The antibody in this story covers a patch where two helices of its target lie side by side, along with the short loop after the first helix and the last residue of the chain. The patch is mixed: basic and acidic side chains sit close to a phenylalanine, a leucine and small residues such as alanine and glycine. The target is the small ribosomal subunit protein bS20 from a Gemmatimonadota bacterium. Everything here, from structures to changes in binding, was computed, not measured.

Target sequence: MPKMKSAKKSLRKSYEQRDRNKHITSTMRSAIKQVREAADATGGQEALARAISVIDVSQKKGVIHKNTASRYKSRLTHFVRGLG

Starting antibody, heavy and light variable domains: VH: QVQLQQSDAELVKPGASVKISCKASGYDFTDYARHWVKQKPEQGLEWIGYIKPSSGTTKYNEKFKGKATLTADKSSSTAYMQLNSLTSEDSAVYFCKMRAPDYWGQGTTLTVSS VL: DIVMTQSQKFMSTSLGNRVSVTCKASQNIKYYVAWFQQKPGQSPKTLIYSADERYSGVPDRFTGSGSGTDFTLTINNVQSEDLAEYFCQQGYTYPSTFGGGTKLEIK

Residues are numbered sequentially along each chain. Each variant was built on the incumbent, the best design so far.

### Heavy Y32R with light V33I

This variant paired Y32R in CDR-H1 with V33I in CDR-L1, and it was predicted to bind worse. Heavy Y32 had rested against R36 and F79 of the target, while light V33 only grazed G84. Neither new side chain could be placed reliably. An arginine at heavy 32 gives up the aromatic ring and brings a positive charge near the target's own R36, a likely handicap, though the pair was tested together. The starting antibody remained the incumbent.

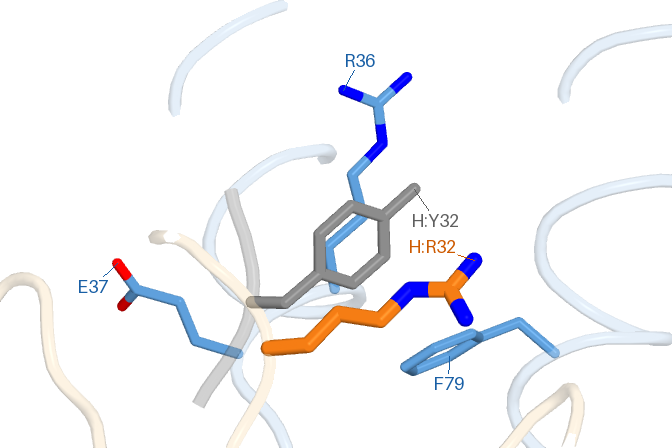
Heavy Y32R near target residues R36, E37 and F79, with the old side chain in gray, the new one in orange and the target in blue. In every panel, a dashed line is a polar contact in that particular model; the text goes by what most predictions agree on, which may be fewer bonds.

### Heavy K52R with light Y32S and light Y49E

Here K52R in CDR-H2 joined two light-chain mutations, Y32S in CDR-L1 and Y49E in the framework. Predicted binding was far weaker. Light Y32 had covered A41 and G84 and hydrogen-bonded to Q45, and light Y49 had lain against H78 and G82. Heavy K52 had touched E37, and arginine keeps its positive charge. Losing two aromatic rings at once is the likelier problem, but the model gave no dependable position for any of the three. The incumbent stayed.

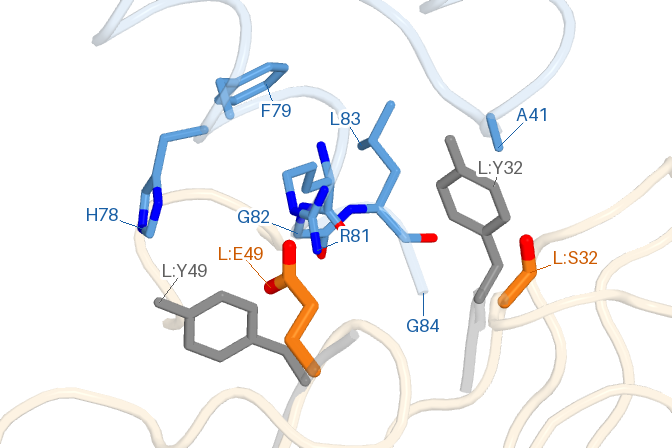
Light Y32S and Y49E laid onto the earlier design's pose, near target residues including A41, H78, R81, G82 and G84.

### Heavy A33R

A single mutation, A33R in CDR-H1, was predicted to be severely damaging. Heavy A33 is a small residue sitting against E37 of the target. Arginine's charge should suit a glutamate, so size is the more plausible culprit: a long side chain may not fit where an alanine did. The new residue's position was too uncertain to confirm this. The incumbent was unchanged.

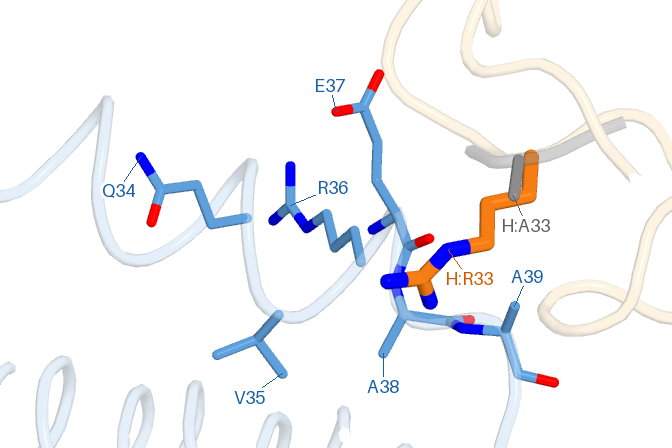
Heavy A33R laid onto the earlier design's pose, near target residues Q34 to A39.

### Heavy A33K with light S50T and light T93L

A33K put a lysine at the same heavy position, alongside S50T in CDR-L2 and T93L in CDR-L3. Computed binding went down sharply. Light S50 had hydrogen-bonded to the backbone of R81 and, backbone to backbone, with G84; light T93 had made only marginal contact with D40 and T42. The long lysine in place of heavy A33 may again be too large, but the three mutations can't be separated, and none was placed with confidence. The incumbent held.

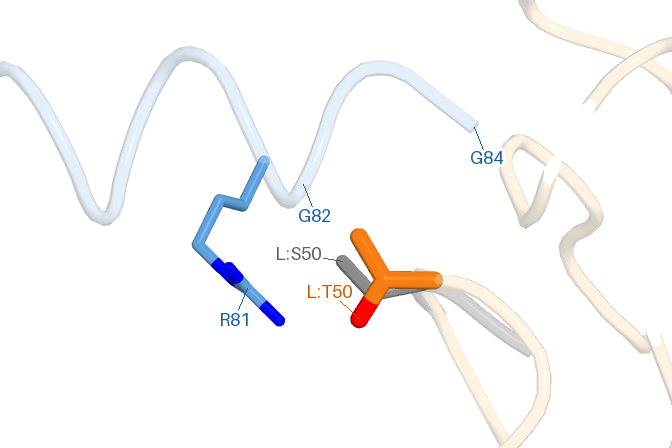
Light S50T laid onto the earlier design's pose, near target residues R81, G82 and G84.

### Light Y31D with light V33L and light A34N

All three mutations fell in CDR-L1: Y31D, V33L and A34N. Together they were predicted to bind worse. The original residues were only at the edge of the interface, Y31 near R81, and V33 and A34 near G84. An aspartate facing R81 might look attractive on charge alone, yet it did not rescue the trio. With no reliable placement for the new residues, the contacts don't explain the loss. Nothing was carried forward.

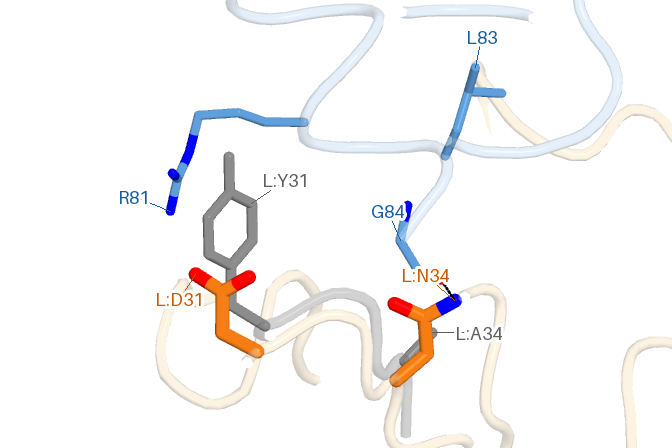
Light Y31D and A34N near target residues R81, L83 and G84.

### Light Y92F

Y92F, made alone in CDR-L3, was predicted to be tolerated, with binding about the same. Light Y92 holds A41 and T42 of the target through backbone-to-backbone hydrogen bonds, and F92 kept them. The mutation removes only a hydroxyl, which had no recorded contact of its own, so little change is reasonable. The incumbent kept its tyrosine.

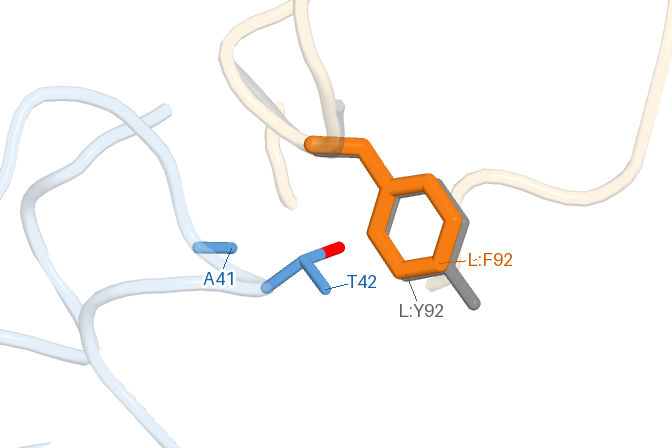
Light Y92F near target residues A41 and T42.

### Heavy D31R with light Y94N

D31R in CDR-H1 was combined with Y94N in CDR-L3, and computed binding barely moved. That is surprising at heavy 31, where the aspartate had formed a salt bridge with R36 and the arginine now set like charge beside it. Light N94, meanwhile, gained side-chain contact with D40, including a hydrogen bond. This may have offset the lost salt bridge, though the pair leaves that open. Neither mutation was kept.

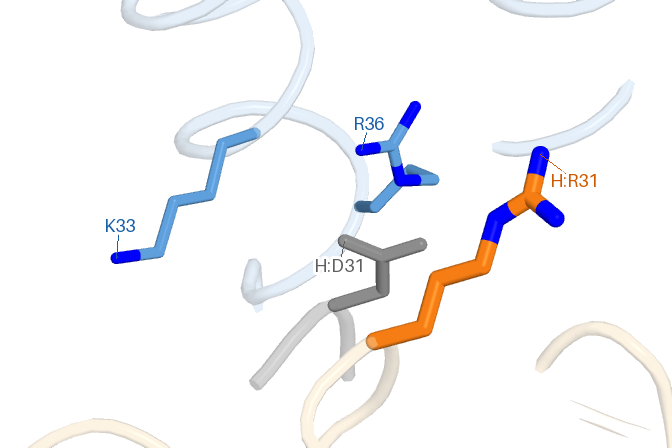
Heavy D31R near target residues K33 and R36.

### Heavy Y32F with light Y31H

Y32F in CDR-H1 and Y31H in CDR-L1 left predicted binding essentially level. Heavy F32 stayed against F79 but no longer rested on R36. Light H31 reached R81 more fully than the tyrosine had, with new hydrogen bonds. Keeping an aromatic ring beside F79 probably helps explain why this variant held up where Y32R's did not. The incumbent was retained.

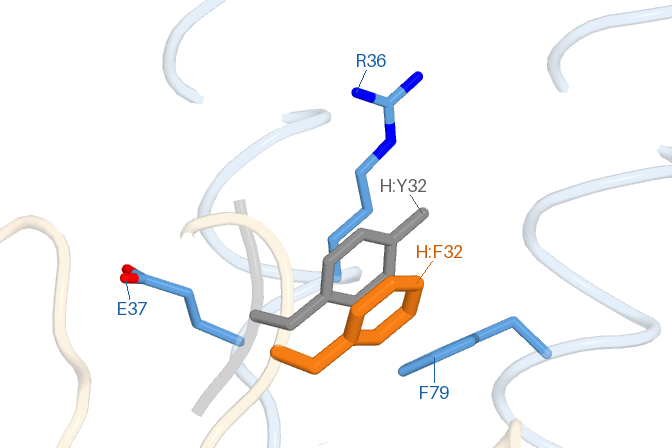
Heavy Y32F near target residues R36, E37 and F79.

### Heavy A100S with light K30E and light Y94L

This variant carried A100S in CDR-H3, K30E in CDR-L1 and Y94L in CDR-L3. It was predicted to bind better, and all three mutations entered the new incumbent. Heavy S100 still touched F79 and G82 and added a hydrogen bond to the backbone of F79. Light L94 kept its backbone hydrogen bond to D40 and now lay against A39 and D40, while light E30, like K30, only brushed Q45. The small polar serine offers a plausible reason for the gain, but the credit can't be divided.

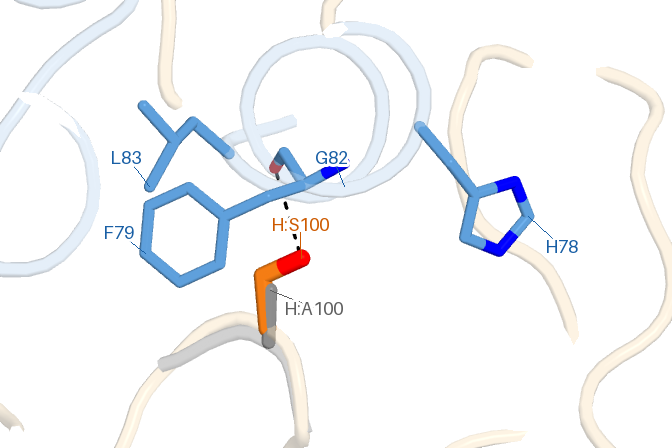
Heavy A100S near target residues H78, F79, G82 and L83.

### Heavy D31S with heavy Y50F and light Y32D

Two heavy mutations, D31S and Y50F, came with light Y32D. The combination was predicted to be heavily damaging. In the incumbent, heavy D31 made salt bridges with K33 and R36, heavy Y50 touched A39, and light Y32 covered A41 and G84 and hydrogen-bonded to Q45. Replacing light Y32's broad ring with a small charged residue is a likely contributor, in line with the earlier Y32S variant. No new contacts could be read with confidence, and the incumbent stayed.

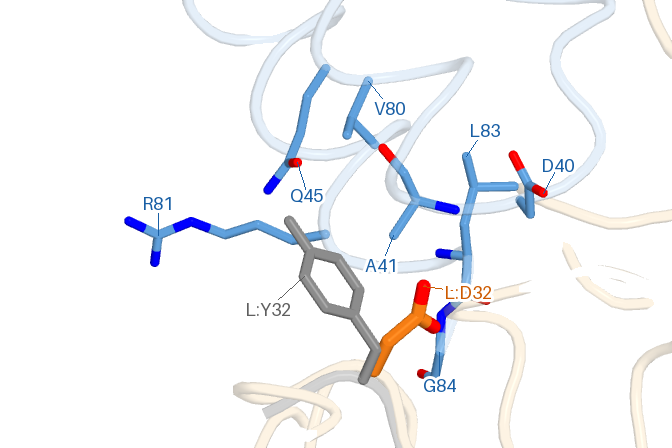
Light Y32D laid onto the earlier design's pose, near target residues including A41, Q45, R81 and G84.

### Heavy Y32Q with heavy S100H

Y32Q and S100H, both on the heavy chain, were predicted to bind worse. Q32 lost the tyrosine's contacts with R36 and F79 and found no steady replacement. H100 still touched F79 but lost the serine's hydrogen bond and its contact with G82. Glutamine has no aromatic ring to lay against F79, which probably hurt, although both positions lost contacts. The incumbent was unchanged.

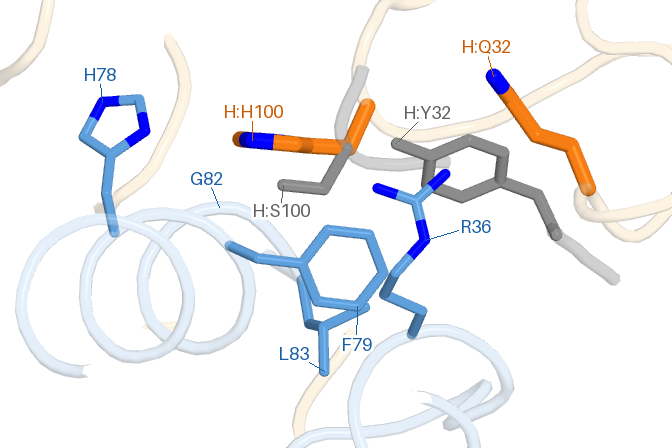
Heavy Y32Q and S100H near target residues R36, H78, F79, G82 and L83.

### Light G91V

G91V, a lone mutation in CDR-L3, was predicted to weaken binding greatly. Light G91 pairs backbone to backbone with A41 of the target. Valine adds a branched side chain where there was none, and that bulk may disturb the close approach, though the model could not settle V91's position. Glycine remained.

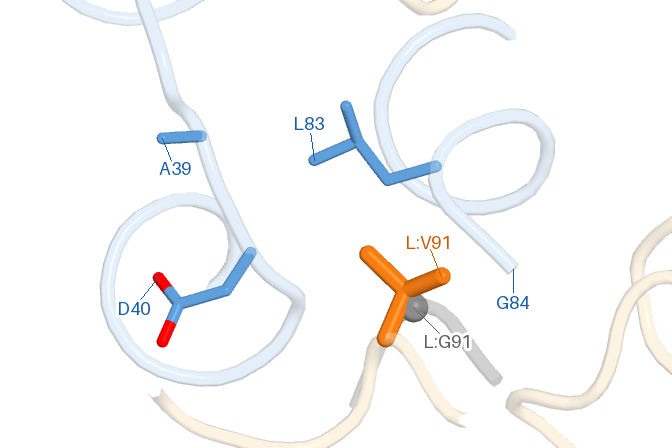
Light G91V near target residues A39, D40, L83 and G84.

### Heavy T30Y with heavy Y32Q and light S50W

T30Y and Y32Q in CDR-H1 were joined by S50W in CDR-L2, and predicted binding fell by a large margin. Heavy T30 had held K33 through its backbone, heavy Y32 had covered R36 and F79, and light S50 had bonded to R81 and G84. Tryptophan is far bulkier than serine and may crowd that close contact, but Y32Q had already appeared in a weaker variant. The new placements were unreliable, and the incumbent stood.

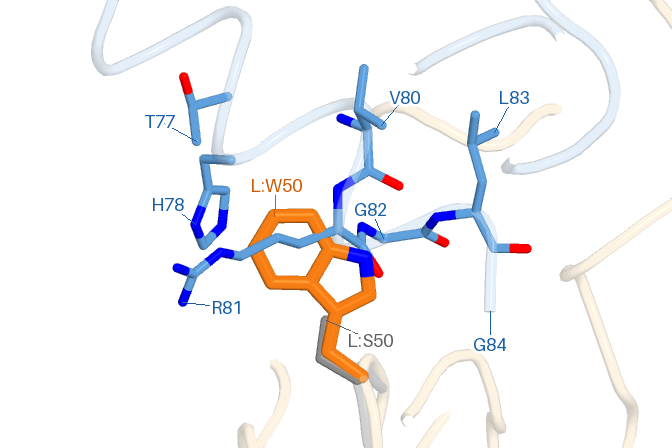
Light S50W laid onto the earlier design's pose, near target residues including H78, R81, G82 and G84.

### Heavy R34L with light Y31R

R34L in CDR-H1 and Y31R in CDR-L1 were together predicted to be advantageous, and both were carried forward. The contacts don't explain why. Neither new residue held the target steadily, and light R31 sits near R81, which has the same charge. Elsewhere, light E30 gained a hydrogen bond to Q45, while light S50 lost its bond to the backbone of R81.

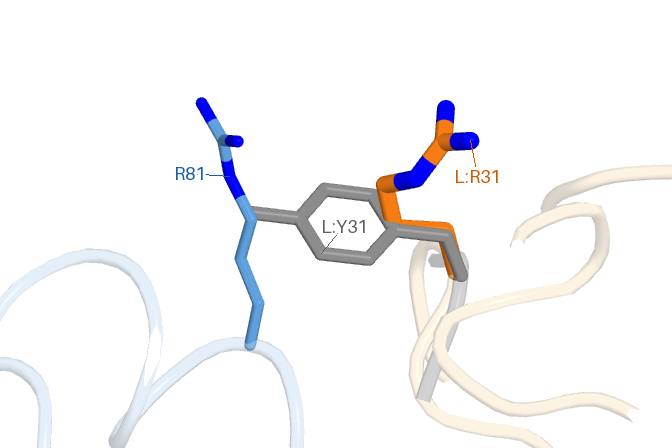
Light Y31R near target residue R81.

### Heavy D102S

D102S, a single mutation in CDR-H3, was predicted to bind better and became part of the incumbent. Neither D102 nor S102 touched the target steadily, so any benefit must be indirect. Heavy S100 gained contact with L83, while light L94 lost its contact with A39. These small shifts don't settle the cause.

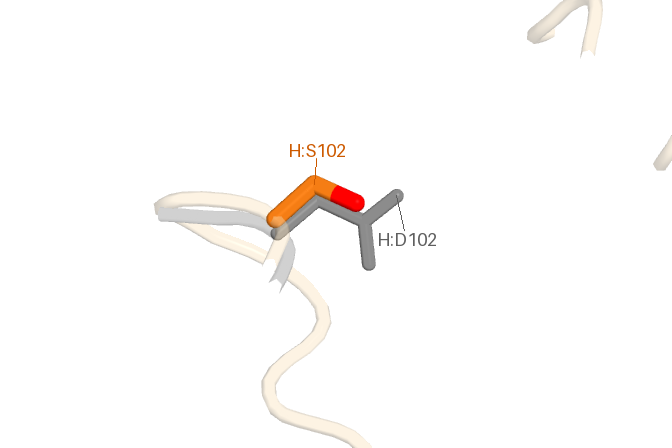
Heavy D102S, with no target residue close enough to be drawn.

### The final design

The last variant is the overall best, predicted to bind far better than the starting antibody. It carries heavy R34L/A100S/D102S and light K30E/Y31R/Y94L. Its modelled interface is only moderately certain.

Final antibody, heavy and light variable domains: VH: QVQLQQSDAELVKPGASVKISCKASGYDFTDYALHWVKQKPEQGLEWIGYIKPSSGTTKYNEKFKGKATLTADKSSSTAYMQLNSLTSEDSAVYFCKMRSPSYWGQGTTLTVSS VL: DIVMTQSQKFMSTSLGNRVSVTCKASQNIERYVAWFQQKPGQSPKTLIYSADERYSGVPDRFTGSGSGTDFTLTINNVQSEDLAEYFCQQGYTLPSTFGGGTKLEIK

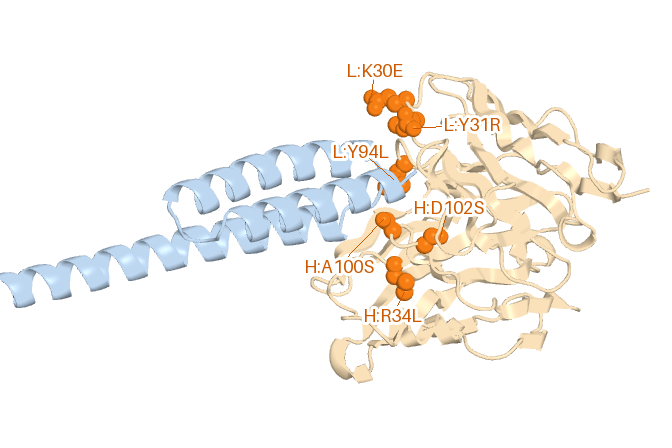
The whole final complex, with the target in pale blue, the antibody in pale orange and the side chains that differ from the start as orange spheres.

### What this target wants from a binder

The predictions favor an aromatic residue at heavy 32, against F79: phenylalanine was tolerated, while arginine and glutamine appeared only in weaker variants. They favor keeping light Y32 too, since serine and aspartate both came with large losses, though always in company.

Small residues matter where the chains come close. Heavy A33 should stay small, as arginine alone was very damaging there. Light G91 should stay glycine. Light S50 is best left alone, with less certainty, because its replacements were never tested singly. At heavy 100, serine looks better suited than histidine, again from combined mutations.

Charge is a weaker guide. Heavy D31 pairs well with R36 on paper, yet arginine there was tolerated in one combination. At light 31, arginine fared well near R81 and aspartate did not, each with other mutations. Finally, residues off the interface deserve attention: heavy D102S was predicted to help without touching the target at all.